Shaping a nanobody against ribosomal protein uL22c

How does a binder cover a surface that sets an exposed tryptophan and methionines beside charged side chains and polar backbone groups? It must bury the oily parts while replacing the hydrogen bonds that the polar parts make with water. A nanobody meets this problem on a largely helical site of large ribosomal subunit protein uL22c from Cryptomeria japonica. All structures and binding outcomes here are computed predictions, not experimental measurements.

Target sequence: MNRASTRKIRAVAKHVRMSSNKARRVAHQLRGCTYMEALSILNWMPHRACYPILKVLRSAAANAYHNMGIDKGFLFVLMAEVNEGPIFKRFRPRARGRGYPIQKPTCHISITLEDVTDSNSIMVKK

Starting nanobody: AVQLQASGGGFVQPGGSLRLSCAASGFTSSSYNMGWFRQAPGKEREFVSAITRLSGSTYYADSVKGRFTISRDNSKNTVYLQMNSLRAEDTATYYCAAQEFNLSDPDEFKNYWGQGTQVTVSS

Co-folded model of the target and the binder:
């Protein structure tokens, strides 16, 4: 049986002041967790990336609950992606000699949640 | 009442191994995660490792990746921390921790802490 689409909810934070590699290391570890499990782990792990990722995760779940009536208890993390954003270049002035360039990386954090409330359903992706 | 009983600490030489155990009881739901934290004297408690109950995913602090392995025996409500290649900086009191979820309000959970078990790595 070819499965009909399941409901998916995506949220994005753009221009997060953090390197994409640092955020990706945390975000990729959330794939396959339930919403509750991912929320818990982000509160325990000490990485700076946890806070912006947690905000995106909560936003996606709130949208699912408020806009689509989906019980948060049946959401899981289908995708957690981090893409490179613009790099902001700044010059740091120095008292001794000339300043030099400083690069401030950014990234975009995207989380997609999927609703799997129907126990008789076959998942769209095998 | 929720109880977490950690055991398995001891004295070991650098490069040695220890296995910690944490038995859990008293949860009002079956929806919880478990993990390990540690605290050395004069330092703040730090995350070591965690394992999720439903998905079975494992997580590690960068300082212990590749050396420590967390596992779970669901039939005994027990988690284990296999600690290999121990170093002096691993010396600390190790605490078992749990987060119990509220299925009616998934954004709410309770934190529980066990009594610590001492791990000392010294020549």
């Amino acid at each position: 049986m070819n499965r009909a689409s399941t409901r998916k909810i995506r949220a994005v934070a753009k221009h997060v002041r953090m390197s994409s590699n640092k955020a990706r290391r945390v975000a990729h570890q959330l794939r396959g967790c339930t919403y509750m499990e991912a929320l818990s782990i982000l509160n325990w792990m000490p990485h700076r990336a946890c806070y912006p990722i947690l905000k995106v995760l909560r936003s996606a779940a709130a949208n699912a609950y408020h806009n689509m009536g989906i019980d948060k208890g049946f959401l899981f993390v289908l995708m957690a992606e981090v893409n490179e954003g613009p790099i902001f270049k700044r010059f740091r002035p120095r008292a001794r000699g000339r300043g030099y360039p400083i690069q401030k990386p950014t990234c975009h954090i995207s989380i997609t949640l999927e609703d799997v409330t129907d126990s008789n359903s076959i998942m769209v992706k095998k | 009442a929720v109880q977490l009983q950690a055991s398995g600490g001891g004295f070991v030489q650098p490069g040695g191994s220890l296995r910690l155990s944490c038995a859990a009881s008293g949860f009002t739901s079956s929806s919880y995660n478990m993990g390990w934290f540690r605290q050395a004297p004069g330092k703040e408690r730090e995350f070591v490792s965690a394992i999720t109950r439903l998905s079975g995913s494992t997580y590690y602090a960068d300082s212990v990746k590749g050396r420590f392995t967390i596992s779970r025996d669901n039939s005994k409500n027990t988690v284990y921390l296999q600690m290999n290649s121990l170093r002096a900086e691993d010396t600390a009191t190790y605490y078992c921790a749990a987060q119990e979820f509220n299925l009616s309000d998934p954004d709410e959970f309770k934190n529980y802490w066990g009594q610590g078990t001492q791990v000392t790595v010294s020549s």

Numbering is sequential along each chain and follows no antibody scheme. In the starting design, our first running best, binder Phe37, Phe47, Ala50, Ala97 and Gln99 surround target Trp44. The binder's CDR2 loop hydrogen-bonds to target Glu37, while CDR3 covers target Met36 and pairs its Asp107 with target Arg58 and Lys72.

Candidate 1. Q: What happens if binder Tyr59 goes to Leu and Ala98 to Gln? A: The candidate ranks far lower than the running best. Tyr59 hydrogen-bonds to the backbone of target Gln29 and lies against Ile41 and Met45, while Ala98 only grazes target Trp44. Leucine cannot make that bond, but the mutant has no reliable modelled placement, and neither mutation can be blamed alone.

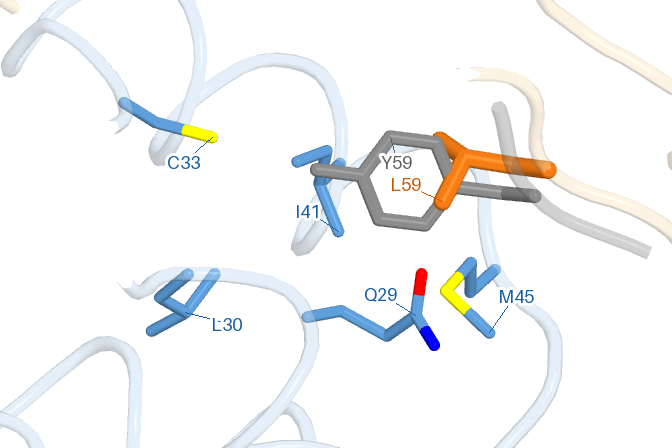
Tyr59 to Leu, with the old side chain gray, the new one orange, and target residues including Gln29, Ile41 and Met45 blue. These views use one predicted model apiece and draw its polar contacts as dashes; some don't hold up in repeat predictions, and the text doesn't count them.

Candidate 2. Q: How about binder Ala50 to Met with Leu54 to Arg? A: This pair is predicted to be deleterious. Met50 extends alanine's contact with target Trp44 to Ser40 and Ile41. Position 54 leaves target Glu37 for Val124 and Lys126, and binder Ser55 and Tyr59 each lose a hydrogen bond. The added contacts may come at the cost of CDR2's fit.

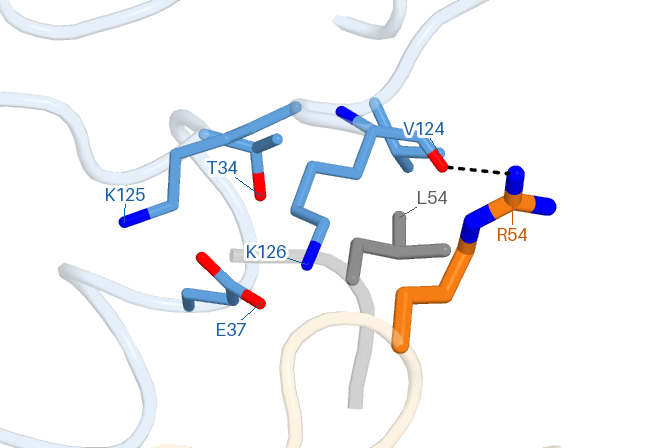
Leu54 to Arg, with target Glu37, Val124 and Lys126.

Candidate 3. Q: In the binder's CDR3, what does Gln99 to Trp do? A: It scores far below the running best. Glutamine hydrogen-bonds to target Ser40 and rests against Trp44. With tryptophan, no convincing complex emerges; plausibly the large ring neither fits there nor replaces the bond.

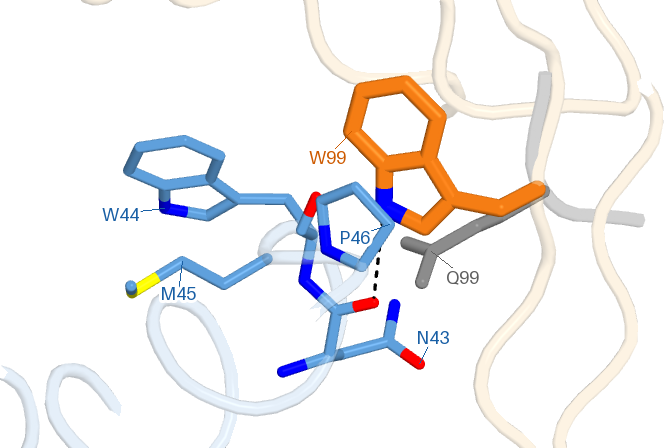
Gln99 to Trp near target Asn43, Trp44 and Met45, with the old binder overlaid on the new pose.

Candidate 4. Q: Suppose we change binder Leu54 to Lys and Tyr59 to Thr? A: The result is predicted to be strongly deleterious. The original residues bond to target Glu37 and Gln29, respectively, and the mutant's placement is too uncertain to read. Both candidates lacking Tyr59 fare badly, which suggests that it matters, though neither isolates it.

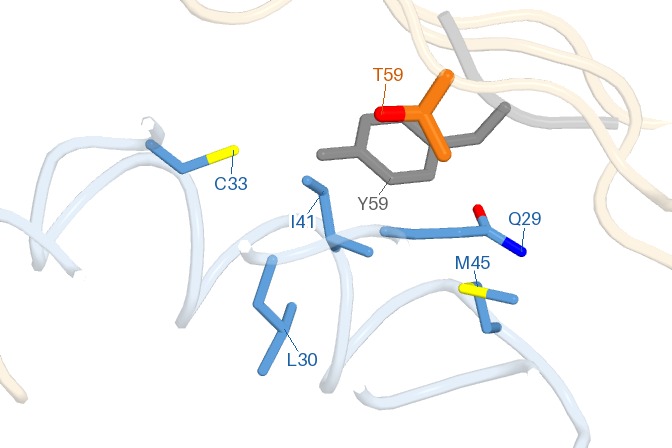
Tyr59 to Thr, with target Gln29, Ile41 and Met45.

Candidate 5. Q: What follows from Gly35 to Glu in the binder's CDR1? A: It ranks much lower. Glycine lies at the very edge of target Trp44, and the glutamate variant cannot be placed with confidence. There is probably little room here, and burying a carboxylate without a partner is costly.

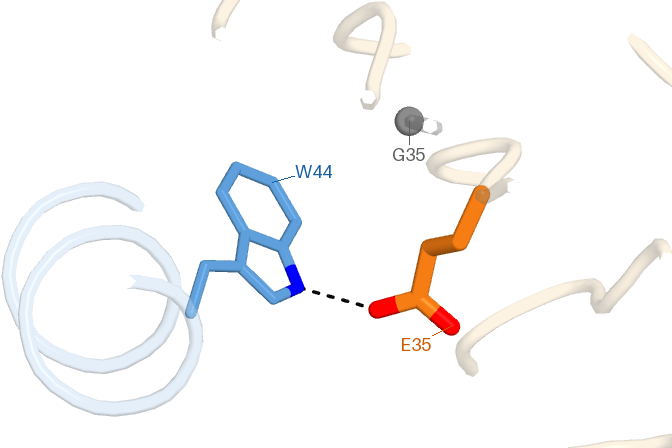
Gly35 to Glu beside target Trp44.

Candidate 6. Q: And binder Ser55 to Gly, in CDR2? A: This scores below the running best, still the starting design. Serine bonds to target Glu37 through both backbone and hydroxyl. Glycine keeps no lasting contact, and binder Leu54 loses its backbone bond to Glu37 too, perhaps because the loop becomes more flexible.

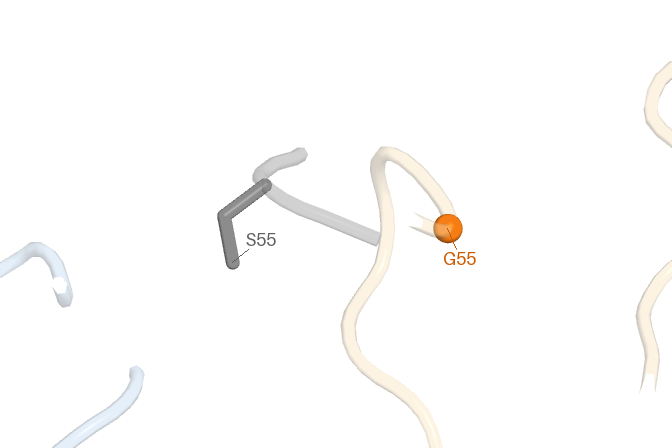
Ser55 to Gly, with the old binder overlaid on the new pose and no target residue near enough to draw.

Candidate 7. Q: Where does binder Ser57 to Lys land? A: It ranks higher and becomes the running best. Serine hardly reaches target Cys33, whereas lysine lies against it and hydrogen-bonds to the backbone of Arg31. Its length seems useful for reaching this loop, although other contacts also shift, including a new bond from binder Asn111 to target Trp44.

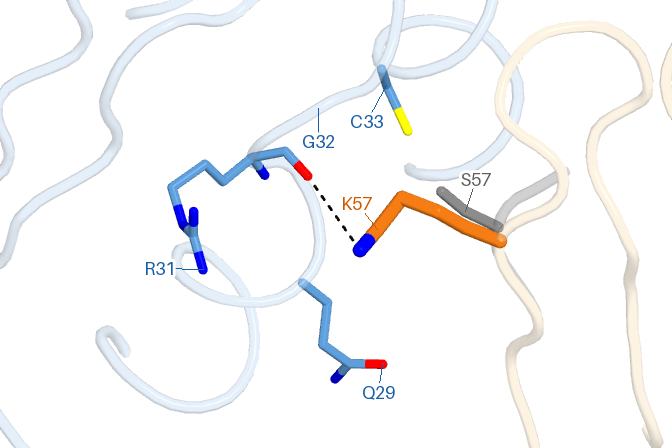
Ser57 to Lys, with target Arg31, Gly32 and Cys33.

Candidate 8. Q: With Lys57 in place, what of binder Asn33 to Ala and Asn111 to Asp? A: The pair scores slightly above the running best, and both are carried forward. Position 33 trades a bond to target Ser40 and contact with Ile41 for contact with Trp44. Asp111 keeps asparagine's bond to Trp44, and a carboxylate may better accept the indole NH. Either mutation could supply the small gain.

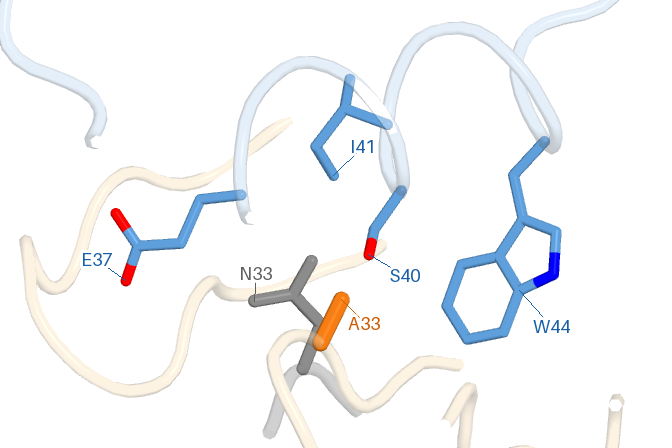
Asn33 to Ala, with target Ser40, Ile41 and Trp44.

Candidate 9. Q: What do you expect from binder Tyr32 to Asp with Thr52 to Arg? A: Together they rank far lower. Arg52 forms a salt bridge with target Glu37 but lacks threonine's contact with Ile41, and Asp32 largely gives up tyrosine's packing against target Met36 and Glu37. Binder residues 53 to 55 all lose their backbone bonds to Glu37, a loss the salt bridge apparently cannot repay.

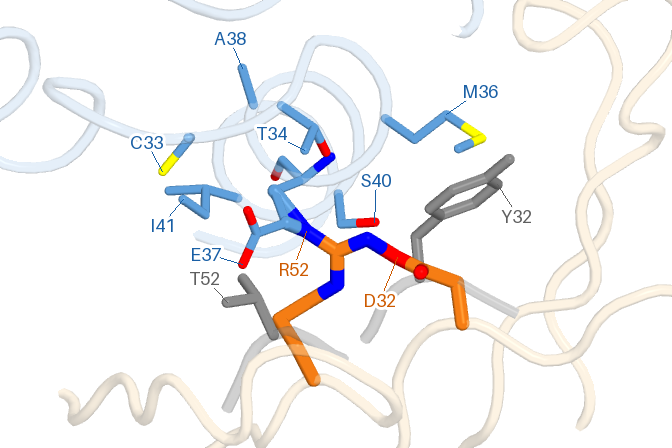
Thr52 to Arg and Tyr32 to Asp, with target Met36, Glu37 and Ile41.

Candidate 10. Q: What if we return binder Lys57 to Ser? A: The reversal is predicted to be neutral, and Lys57 stays. The bond to target Arg31 disappears, while binder Ser29 and Tyr32 gain bonds to the backbone of target Lys126 and Lys125. These may compensate, so lysine's earlier advantage seems to depend on its surroundings.

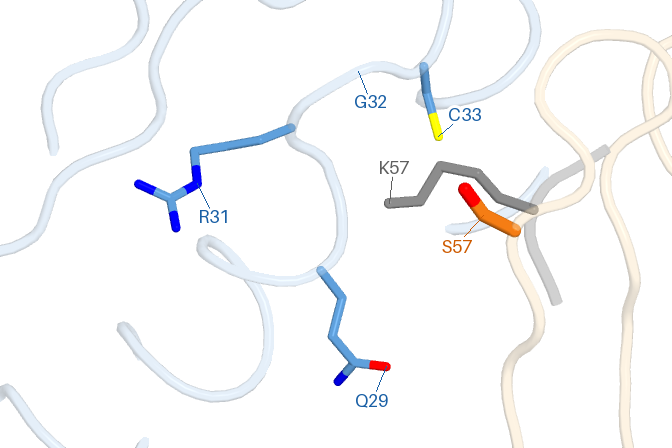
Lys57 to Ser, with target Arg31, Gly32 and Cys33.

Candidate 11. Q: How does binder Phe109 to Leu fare in CDR3? A: It ranks about level with the running best and is not kept. Leucine preserves the contact with target Leu39 and adds Ser40, suggesting that a nonpolar side chain serves here without being aromatic.

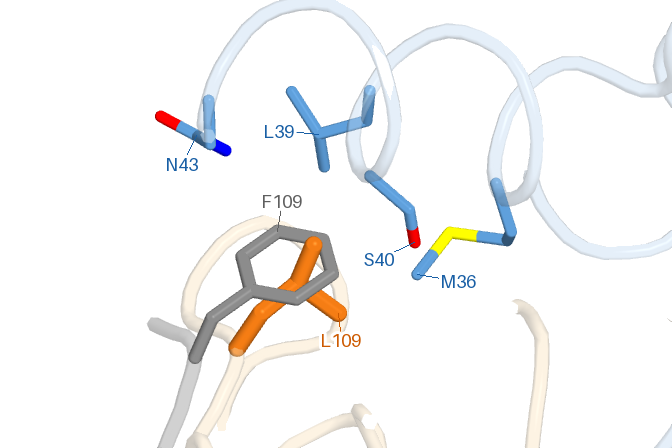
Phe109 to Leu, with target Leu39, Ser40 and Asn43.

Candidate 12. Q: What comes of binder Leu54 to Gln? A: It scores about the same, so leucine remains. Glutamine exchanges packing against target Thr34 and Glu37 for Ile122 and adds a backbone bond with Val124. Its backbone still bonds to Glu37, which may matter more than the side chain does.

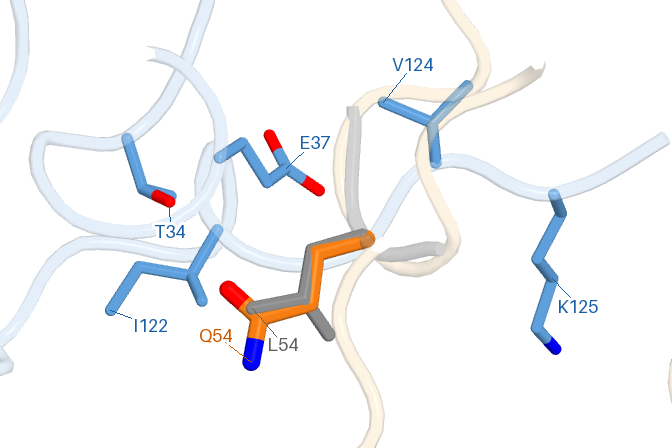
Leu54 to Gln, with target Glu37, Ile122 and Val124.

Candidate 13. Q: And binder Ser55 to Asn? A: This mutation is predicted to be neutral and is left behind. Like serine, asparagine bonds to target Glu37 through backbone and side chain. Binder Thr52 gains a bond to that glutamate while Arg53 loses its own, plausibly an even exchange.

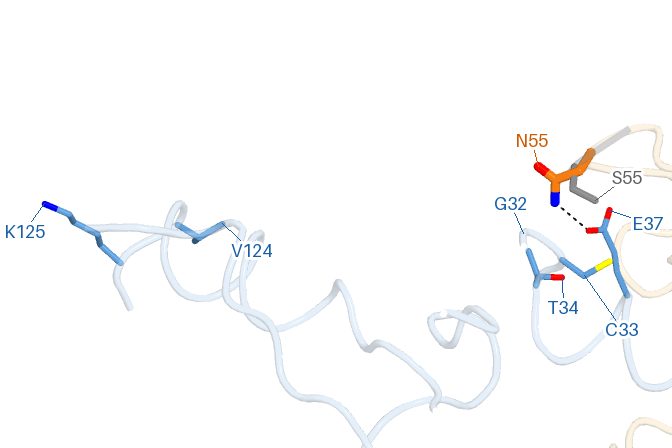
Ser55 to Asn, with target Cys33, Thr34 and Glu37.

Candidate 14. Q: What is the effect of binder Ala50 to Ile? A: The candidate ranks lower. Isoleucine touches target Ser40 and Ile41 as well as alanine's partner, Trp44, but binder Tyr32 leaves target Met36 and binder Arg53 loses its bond to Glu37. As with methionine, bulk here may push neighbouring contacts out of place.

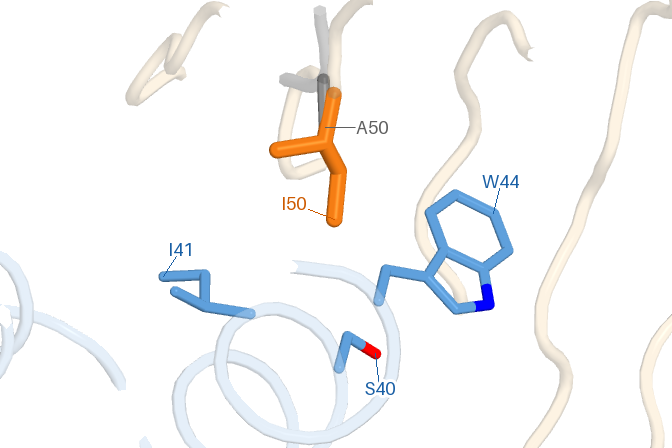
Ala50 to Ile, with target Ser40, Ile41 and Trp44.

Candidate 15. Q: How does binder Ser55 to Thr compare? A: It is predicted to be beneficial and joins the running best. Threonine retains serine's backbone and hydroxyl bonds to target Glu37 and also packs against Cys33 and Glu37. With other contacts unchanged, its extra methyl group likely fills space without disturbing the loop.

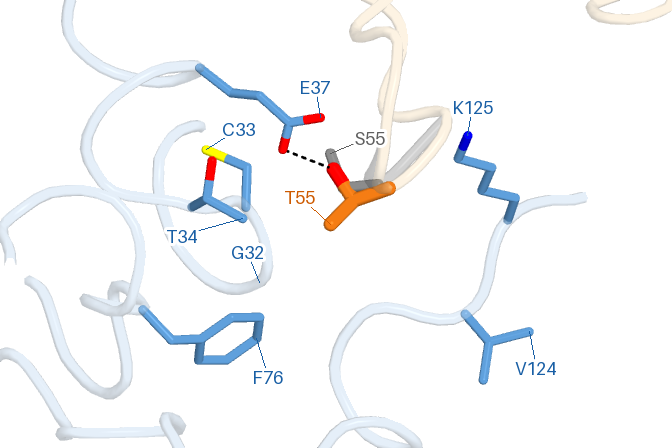
Ser55 to Thr, with target Cys33, Thr34 and Glu37.

Candidate 16. Q: What about binder Thr55 to Phe with Phe101 to Ser? A: The pair scores roughly level with the running best and is not adopted. Phe55 loses the hydroxyl bond to target Glu37, keeps the backbone bond, and spreads onto Thr34, Phe76 and Ile122. Ser101 gives up phenylalanine's contacts with target Met36, Leu39 and Ser40. A gain may cancel a loss, but neither mutation is tested alone.

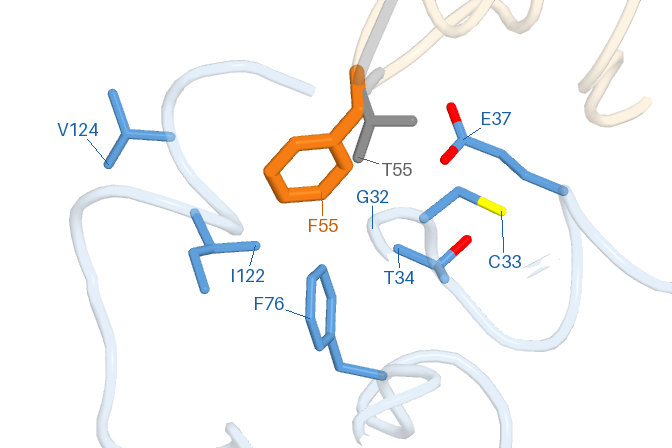
Thr55 to Phe, with target Glu37, Phe76 and Ile122.

The overall best is candidate 15, which carries Asn33 to Ala, Ser55 to Thr, Ser57 to Lys and Asn111 to Asp. It ranks far higher than the start, and its interface is predicted with confidence.

Final sequence: AVQLQASGGGFVQPGGSLRLSCAASGFTSSSYAMGWFRQAPGKEREFVSAITRLTGKTYYADSVKGRFTISRDNSKNTVYLQMNSLRAEDTATYYCAAQEFNLSDPDEFKDYWGQGTQVTVSS

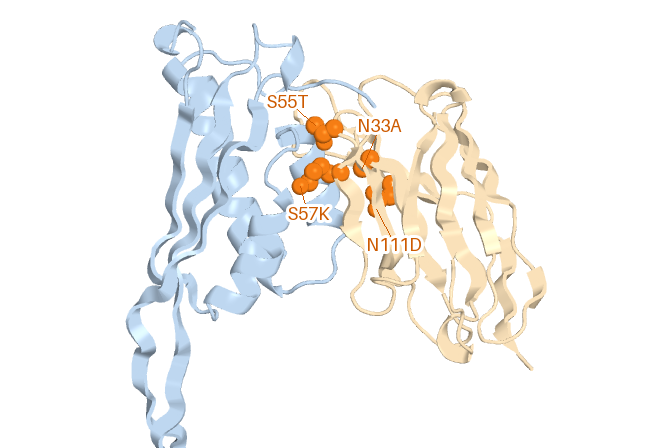
The final complex, with the target pale blue, the binder pale orange, and side chains that differ from the start as orange spheres.

So what does this target want? Around its Trp44, the predictions favor a pocket of aromatic binder residues, Phe37 and Phe47, and small ones, Gly35, Ala50 and Ala97. Beside these, binder Asp111 bonds to the indole and Gln99 to target Ser40. At target Glu37, they favor backbone hydrogen bonds from binder residues 53 to 55, with threonine at 55 adding both a hydroxyl and compact packing.

Toward the edges, the favored design reaches the target's backbone with Tyr59 and, less decisively, Lys57. It covers target Met36 with the rings of Tyr32 and Phe101, and meets target Arg58 with the acidic Asp107. Binder positions 54 and 109 allow some variation. The predictions disfavor bulk at binder positions 50 and 99, glutamate at 35 and glycine at 55, along with combinations that remove Tyr59 or sacrifice CDR2's backbone bonds to target Glu37, even when a salt bridge comes in exchange.